Shaping a minibinder against a THAP4-like beta-barrel

A tyrosine sits in a loop of our target, offering a broad aromatic face among polar neighbours. The target is a THAP4-like heme-binding beta-barrel domain-containing protein from Valvatida, possibly just one domain of it, and the binder is a helical miniprotein of 64 residues. All structures and binding changes here are computed predictions, not observations.

Target sequence: MQESRTRYAKMVEVHEGVRPLTWLLGQWESIEAKGSYPNTNSFNYTETLKVTHLGQPVLNFYSETWLEGLPFHDETGFIKMKQGTSRVAYICAQNIGLVEIEEGELDGTSIEFIPEEPSVLRTSFGTKALGATALKRTFRLDSEGILEQIVYMSTFKVPMTKHLHVKYKKRDTANL

Starting binder: VSITDIYRLAKKGPKNKKELVKAAMKLAKEKDGKDLSEDDALDAADYVLDHFQDMFEDIKDDDR

Modelled complex:
């Protein structure tokens, strides 16, 4: 599977429908990743985010996080654009049994993905997922090549509040 | 106490969620000098335990 995906991705160009998003492509390693959760001290973690394509008008992503070397949170999904516009969509499944969709506007190398409440669904399997009701996500690539994501979350108890703040540096492993 | 601290406590294999919550409250007092409420400790424990896919008995309403 990994060899087939890698080989095919090297053979095809990014689809024109997501060409404005090519700045997201690559393997991104966190250089700083901080989490905030109500009534607890902030915490640090590490994250790897892979953003790939297969020549279709969509990007694929997979991320995993680690707490002191142990696996913690994983996410996977897709990023789409509405043809002929700057509208973008973030479609995500989280390993805690939650799925989410946010939409927004691309502005250069900056995106703000905004929820329409209720924007999340969750499995009935024993998870509370904090009672999460919505997520907002921002992505920005700065002039030095640092990718920044900020994740905001609302719950039944807490209004939309910053939850995660990650800065990434791209690994020199393009075409993953 | 942080999410990382509670994650560590969970990896030690507490017998159930109630024991994890108690350990978190104790650690908050011992480490931070803070009185973390049972409700807040439960919320933070649930956040952590969502990554372990229901590995413990729930604290149910009828067990109060």
């Amino acid at each position: 599977m990994q060899e087939s995906r890698t080989r095919y991705a090297k053979m095809v160009e990014v689809h024109e429908g997501v060409r404005p998003l090519t700045w997201l492509l690559g393997q991104w390693e966190s250089i700083e990743a901080k989490g905030s959760y109500p009534n607890t001290n902030s915490f640090n973690y590490t994250e790897t985010l892979k953003v790939t394509h297969l020549g279709q008008p969509v990007l694929n992503f997979y991320s995993e996080t680690w707490l002191e070397g142990l696996p913690f949170h994983d996410e996977t999904g897709f990023i789409k654009m509405k043809q002929g516009t700057s509208r973008v969509a973030y479609i995500c499944a989280q390993n805690i049994g939650l799925v989410e969709i946010e939409e927004g506007e691309l502005d250069g190398t900056s995106i703000e993905f905004i929820p329409e409440e209720p924007s999340v669904l969750r499995t009935s399997f024993g998870t509370k997922a904090l009672g999460a009701t919505a997520l907002k996500r921002t992505f920005r690539l700065d002039s030095e090549g640092i990718l920044e994501q900020i994740v905001y979350m609302s719950t039944f108890k807490v209004p939309m509040t910053k939850h995660l703040h990650v800065k990434y540096k791209k690994r020199d492993t393009a075409n993953l | 106490v942080s999410i990382t601290d509670i994650y560590r406590l969970a990896k030690k294999g507490p017998k159930n969620k109630k024991e994890l919550v108690k350990a978190a409250m104790k650690l908050a007092k011992e480490k931070d000098g803070k009185d973390l409420s049972e409700d807040d400790a439960l919320d933070a424990a649930d956040y952590v335990l969502d990554h372990f896919q229901d590995m413990f008995e729930d604290i149910k309403d009828d067990d109060r």

That tyrosine is the target's Tyr37. The site also includes strands carrying Leu67, Leu70, Pro71, Phe72, His73 and His163, and loops carrying Asn41, Glu68, Lys128 and Lys157. The binder meets it mainly with helices 1 and 3. Each step swaps residues in the best binder so far, the parent, and is judged against it.

Probably, Ser2Gly with Tyr47Arg leaves the binder holding the target far less tightly. In the parent, Ser2, in the opening loop, touches the target's Asn41. Tyr47, on helix 3, lies against the target's Tyr37, Phe72 and His163 and hydrogen-bonds to that histidine. The variant cannot be placed reliably. Arginine seems ill suited to these aromatic surroundings, but glycine may also loosen the loop, so neither swap can be blamed alone.

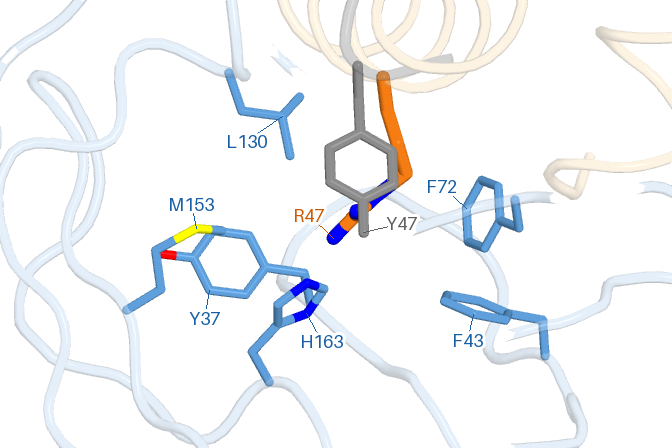
Tyr47Arg near the target's Tyr37, Phe72 and His163, with the old side chain gray, the new one orange and target residues blue. Here and below, any dashes link polar atoms that lie close in one sampled model; the text goes by what most predictions agree on, which may be fewer bonds.

With Asp43His, predicted affinity falls. Asp43, on helix 3, forms a salt bridge with the target's Lys157 and a backbone hydrogen bond to Tyr37. Histidine touches both, adds Leu130 and hydrogen-bonds to the lysine, but the salt bridge goes. A mostly neutral ring appears to be an incomplete substitute for a negative charge.

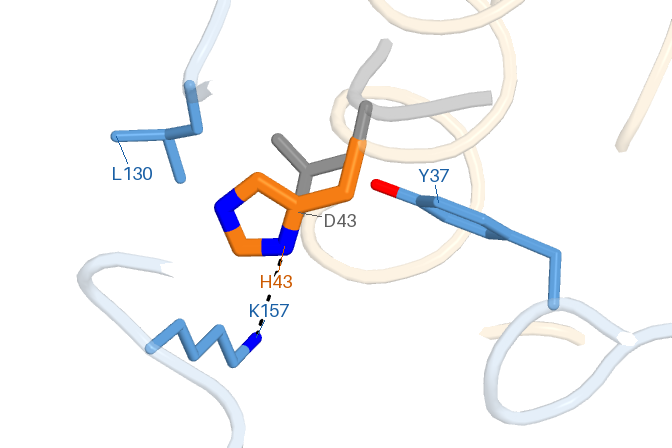
Asp43His with the target's Tyr37, Leu130 and Lys157.

Binding after Tyr47Met is predicted to be weaker. Methionine only grazes the target's His163, giving up the hydrogen bond and the contacts with Tyr37 and Phe72. Being hydrophobic is apparently not enough: a flexible chain supplies neither a flat ring nor a hydroxyl.

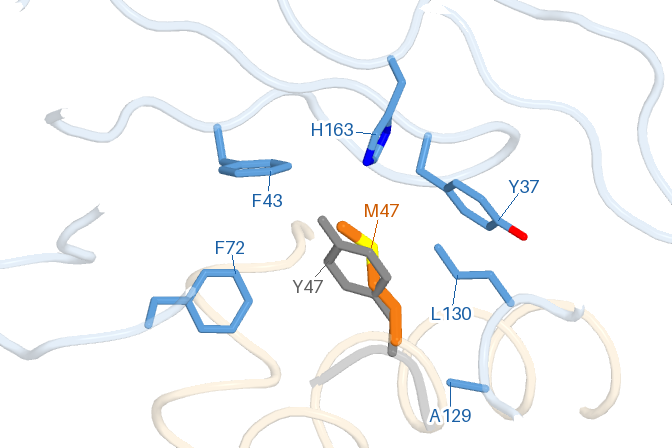
Tyr47Met with the target's Tyr37, Phe72 and His163.

Were the binder to take on Asp32Ser, the expected result would be a large loss of binding. Asp32, on helix 2, hydrogen-bonds to the target's Asn41, whereas the shorter serine finds no lasting partner. The binder's Tyr7 also loses much of its hold, suggesting that this polar link helps position the whole binder.

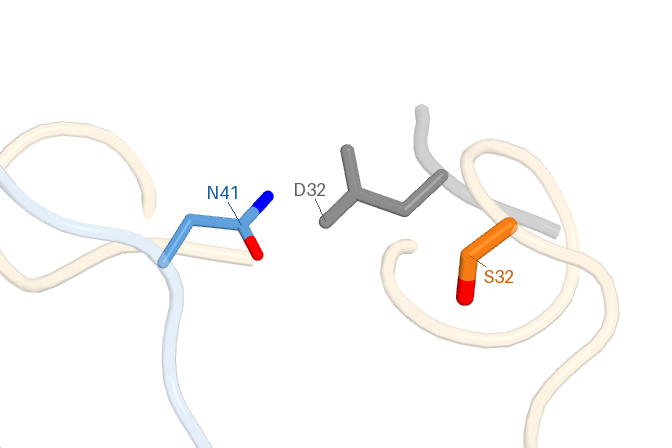
Asp32Ser with the target's Asn41.

Tyr7Glu probably leaves the binder attached much less tightly. Tyr7, on helix 1, rests against the target's Leu67, Leu70 and Phe72 and hydrogen-bonds to the backbone of Pro71. Glutamate keeps only Leu70. A carboxylate is costly to strip of water, and this greasy patch likely offers little in return.

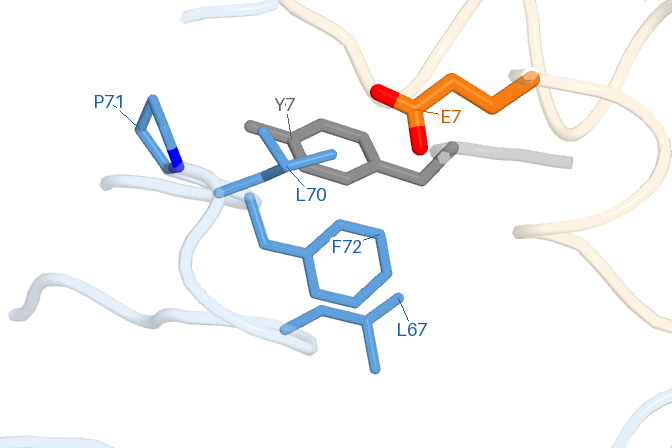
Tyr7Glu with the target's Leu67, Leu70, Pro71 and Phe72.

With Asp50Tyr, computed affinity falls sharply. Asp50, on helix 3, touches the target's Ile96 and Thr127. Tyrosine keeps both and adds Leu130, yet the binder's Tyr7, Asp43 and His51 lose hydrogen bonds. The bulky ring may push the binder out of register, so a local gain can cost more elsewhere.

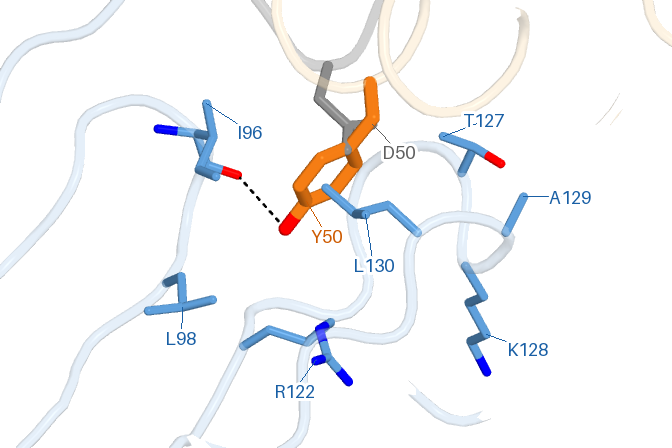
Asp50Tyr with the target's Ile96, Thr127 and Leu130.

Binding after Tyr7Asp is predicted to be far weaker. No dependable arrangement of the complex emerges, so there are no new contacts to read. The result agrees with the glutamate step: an acid seems a poor replacement for a ring beside the target's leucines.

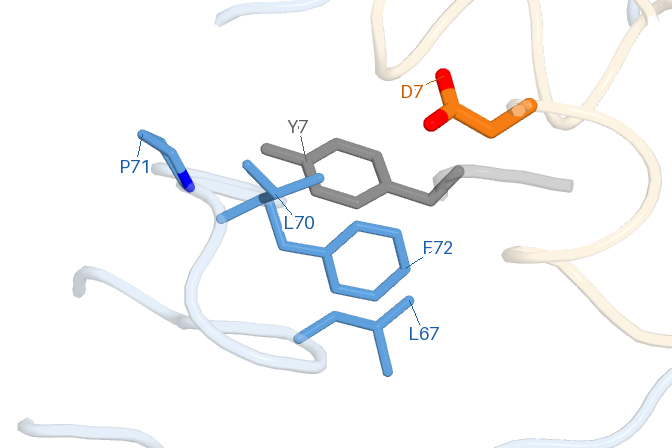
Tyr7Asp with the target's Leu67, Leu70, Pro71 and Phe72.

Were the binder to take on Arg8Ala, we would expect a large loss of binding. Arg8, on helix 1, forms a salt bridge with the target's Glu68, and alanine has neither the reach nor the charge. Neighbouring Tyr7 slips from the target's Pro71 and Phe72. A new salt bridge from the binder's Asp61 to the target's Lys128 does not compensate.

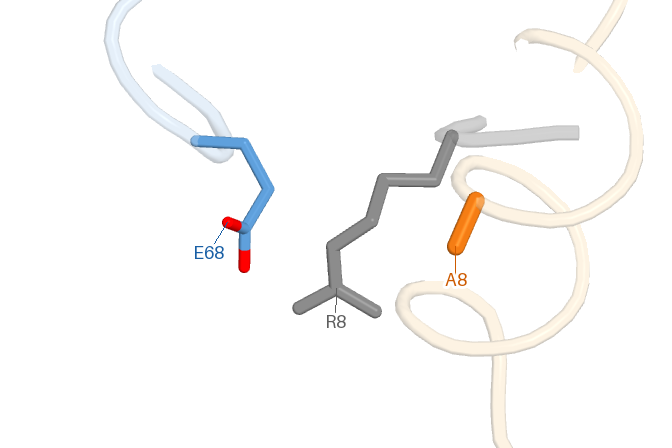
Arg8Ala with the target's Glu68.

Probably, Ile3Lys leaves the binder gripping far less tightly. Ile3, early in helix 1, nestles against the target's Tyr37 and Phe43. With lysine, the binder's position becomes uncertain. The likely difficulty is putting a charge where a branched hydrocarbon covers aromatic rings.

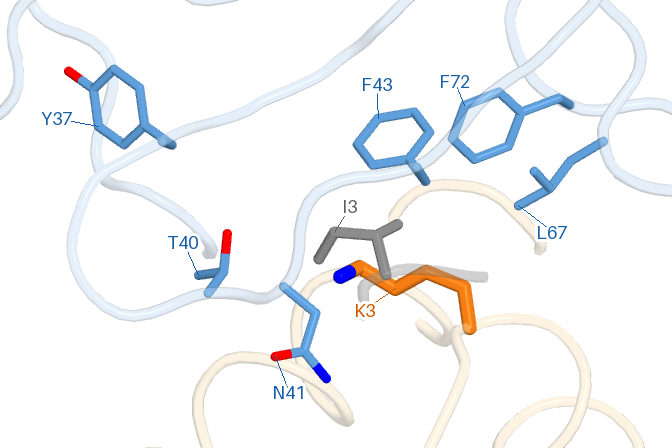
Ile3Lys with the target's Tyr37, Phe43 and Phe72.

With Asp43Ser, predicted affinity drops steeply. Serine makes no persistent contact, abandoning the target's Lys157 and Tyr37. Histidine still reached both and lost less, which suggests that this position benefits from reach and, better still, negative charge.

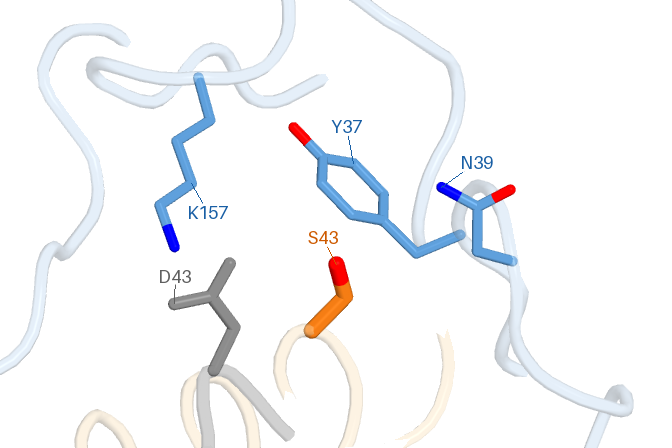
Asp43Ser with the target's Tyr37, Asn39 and Lys157.

Binding after Asp32Ser with His51Ser is computed to be much weaker. His51, on helix 3, contacts the target's Phe72, His73 and Ile96 and hydrogen-bonds to His73. The variant has no trustworthy placement. Since Asp32Ser is very damaging alone, we learn little about position 51. The starting design is still the parent.

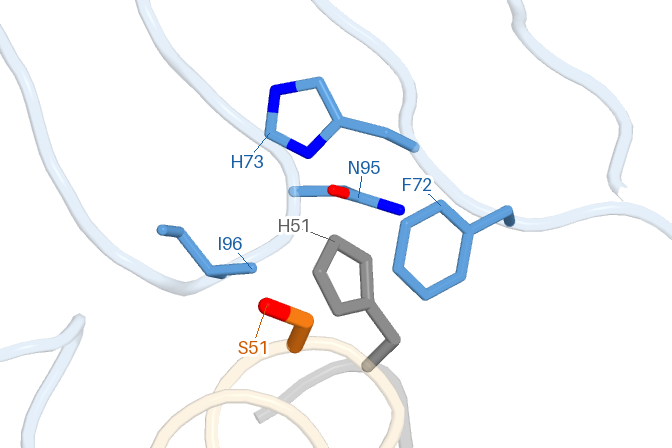
His51Ser with the target's Phe72, His73 and Ile96, the variant laid onto the earlier design's pose.

Were the binder to take on Tyr7Phe, the predicted result would be an improvement in binding. Removing the hydroxyl forfeits the hydrogen bond to the target's Pro71, and the ring now lies against Glu68 and Leu70. The target's Leu67 and Phe72, formerly touched by Tyr7, are taken up by the binder's Phe52. Plausibly, the nonpolar ring lets helices 1 and 3 share this patch more comfortably. This variant becomes the parent.

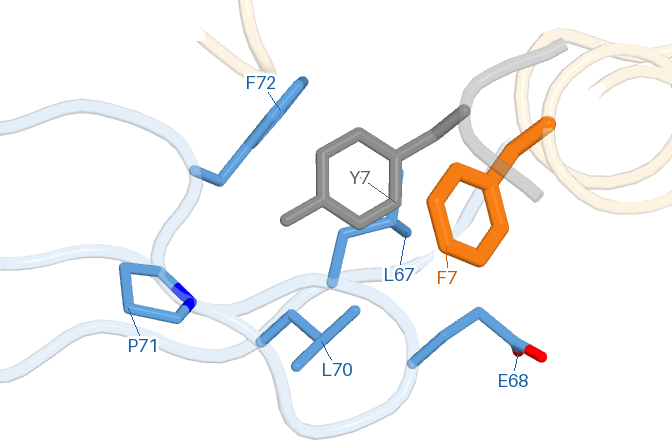
Tyr7Phe with the target's Leu67, Glu68, Leu70, Pro71 and Phe72.

Probably, Asp46Asn leaves the binder holding about as tightly. In the new parent, Asp46 on helix 3 has no stable partner. Asparagine, whose amide can donate hydrogen bonds, bonds to the backbone of the target's Lys128 and touches Lys128 and Ala129. Why these additions bring no clear gain is not evident from the contacts. The swap is not kept.

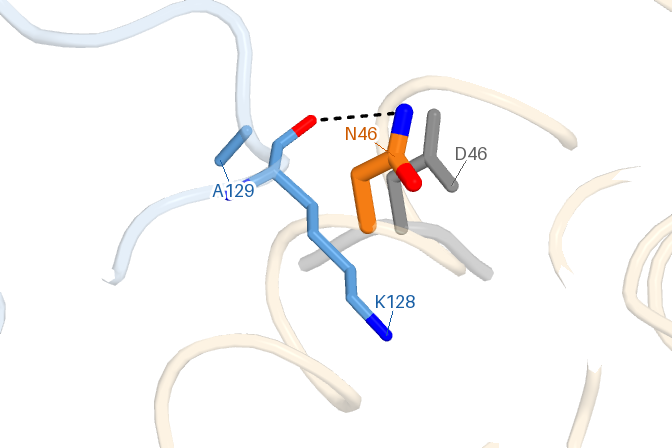
Asp46Asn with the target's Lys128 and Ala129.

With Asp46Asn and His51Gln together, predicted affinity stays about where it was. Asn46 touches the target's Ala129. His51 in this parent leans on the target's Phe72, His73 and Ile96; glutamine keeps Phe72, hydrogen-bonds to His73 and lets Ile96 go. A polar side chain of similar reach seems tolerated, but the parent stands.

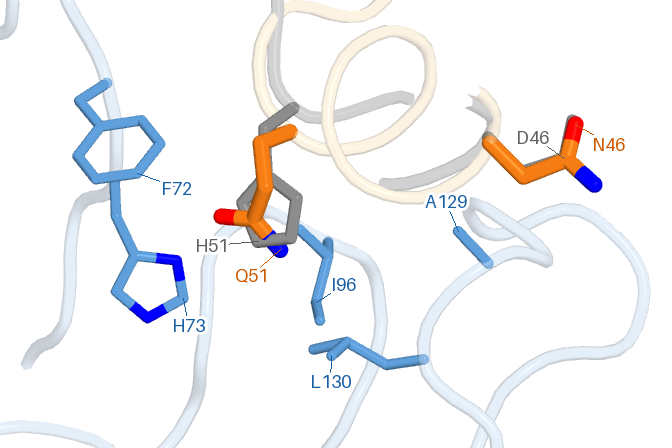
His51Gln and Asp46Asn with the target's Phe72, His73, Ile96 and Ala129.

Binding after Gln53His is predicted to be weaker. Gln53, on helix 3, hydrogen-bonds to the backbone of the target's Asn95, while histidine settles on no partner. The stiffer ring presumably cannot aim a polar atom as the flexible amide does.

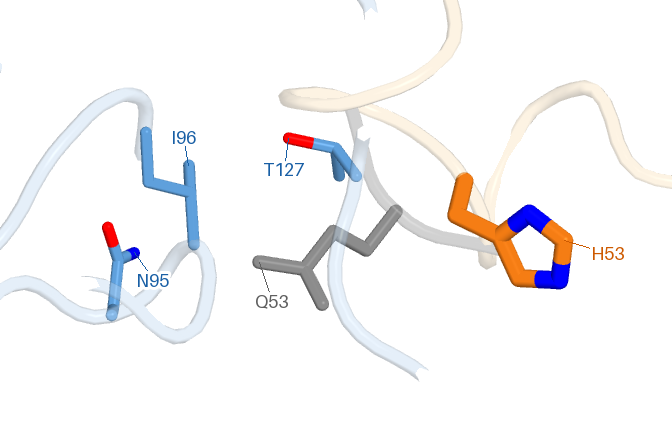
Gln53His with the target's Asn95, Ile96 and Thr127.

Were the binder to take on His51Ile with Phe52Trp, the expected result would be a large loss of binding. Isoleucine keeps the target's Phe72 and Ile96 and trades His73 for Asn95. Next along helix 3, tryptophan gives up the hold of Phe52 on the target's Leu67 and Phe72 and merely brushes Pro71. The binder's Met55 also leaves the target's Leu70. An oversized ring is one explanation and a lost polar group another; this pair cannot separate them.

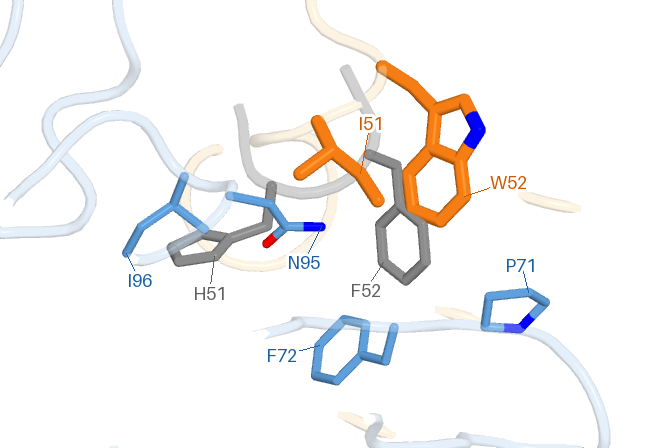
His51Ile and Phe52Trp with the target's Pro71, Phe72, Asn95 and Ile96, the old binder laid onto the new pose.

Probably, Asp46Asn with Asp54Tyr leaves the binder holding the target more tightly. Neither aspartate on helix 3 has a regular partner in the parent. Asn46 again engages the target's Lys128 and Ala129, while Tyr54 rests against the target's Pro71 and hydrogen-bonds to its backbone. Because Asp46Asn alone changes little, the tyrosine likely supplies the gain, though it is never tried without Asn46. Both swaps are kept.

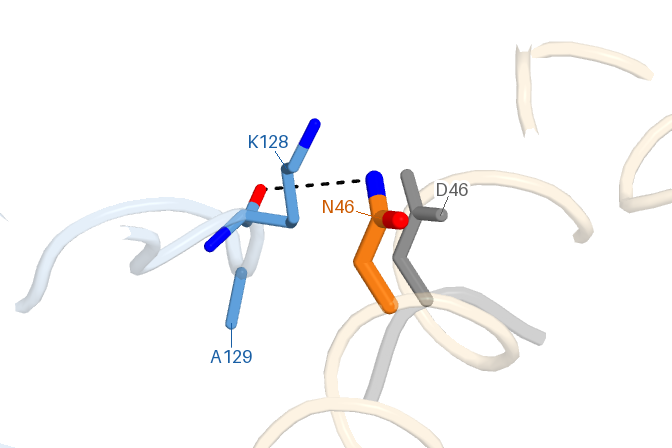
Asp46Asn with the target's Lys128 and Ala129.

The best design overall thus carries Tyr7Phe, Asp46Asn and Asp54Tyr. It is predicted to bind better than the start, with a confidently modelled interface.

Final binder: VSITDIFRLAKKGPKNKKELVKAAMKLAKEKDGKDLSEDDALDAANYVLDHFQYMFEDIKDDDR

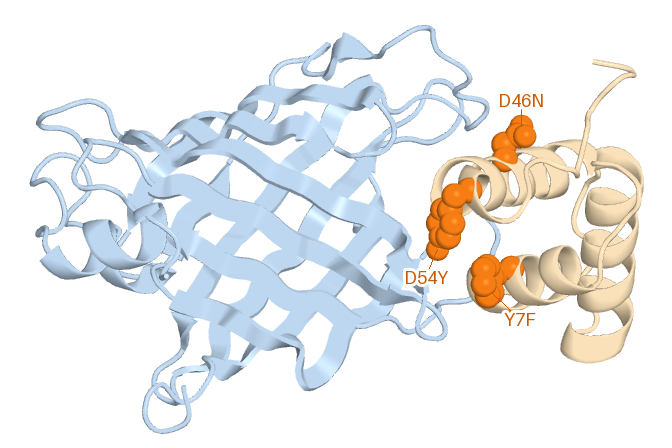
The final complex, with the target pale blue, the binder pale orange and side chains that differ from the start as orange spheres.

What does this target want? The predictions favor nonpolar and aromatic cover over its hydrophobic surfaces. On the binder, that means isoleucine at position 3 against Tyr37 and Phe43, phenylalanine at 7 against Leu70, and tyrosine at 47 among Tyr37, Phe72 and His163. Phenylalanine at 52 covers the target's Leu67 and Phe72, and tyrosine at 54 offers Pro71 both a ring and a hydroxyl.

Around these, the predictions favor matched polar partners: the binder's Arg8 for the target's Glu68, Asp43 for Lys157, Asp32 for Asn41, and Gln53 for the backbone of Asn95. Binder position 51 appears to accept histidine or glutamine, and 46 aspartate or asparagine. They disfavor lysine at 3, acids at 7, methionine at 47, a bulky ring at 50, and side chains too short to reach their partners at 8, 32 and 43.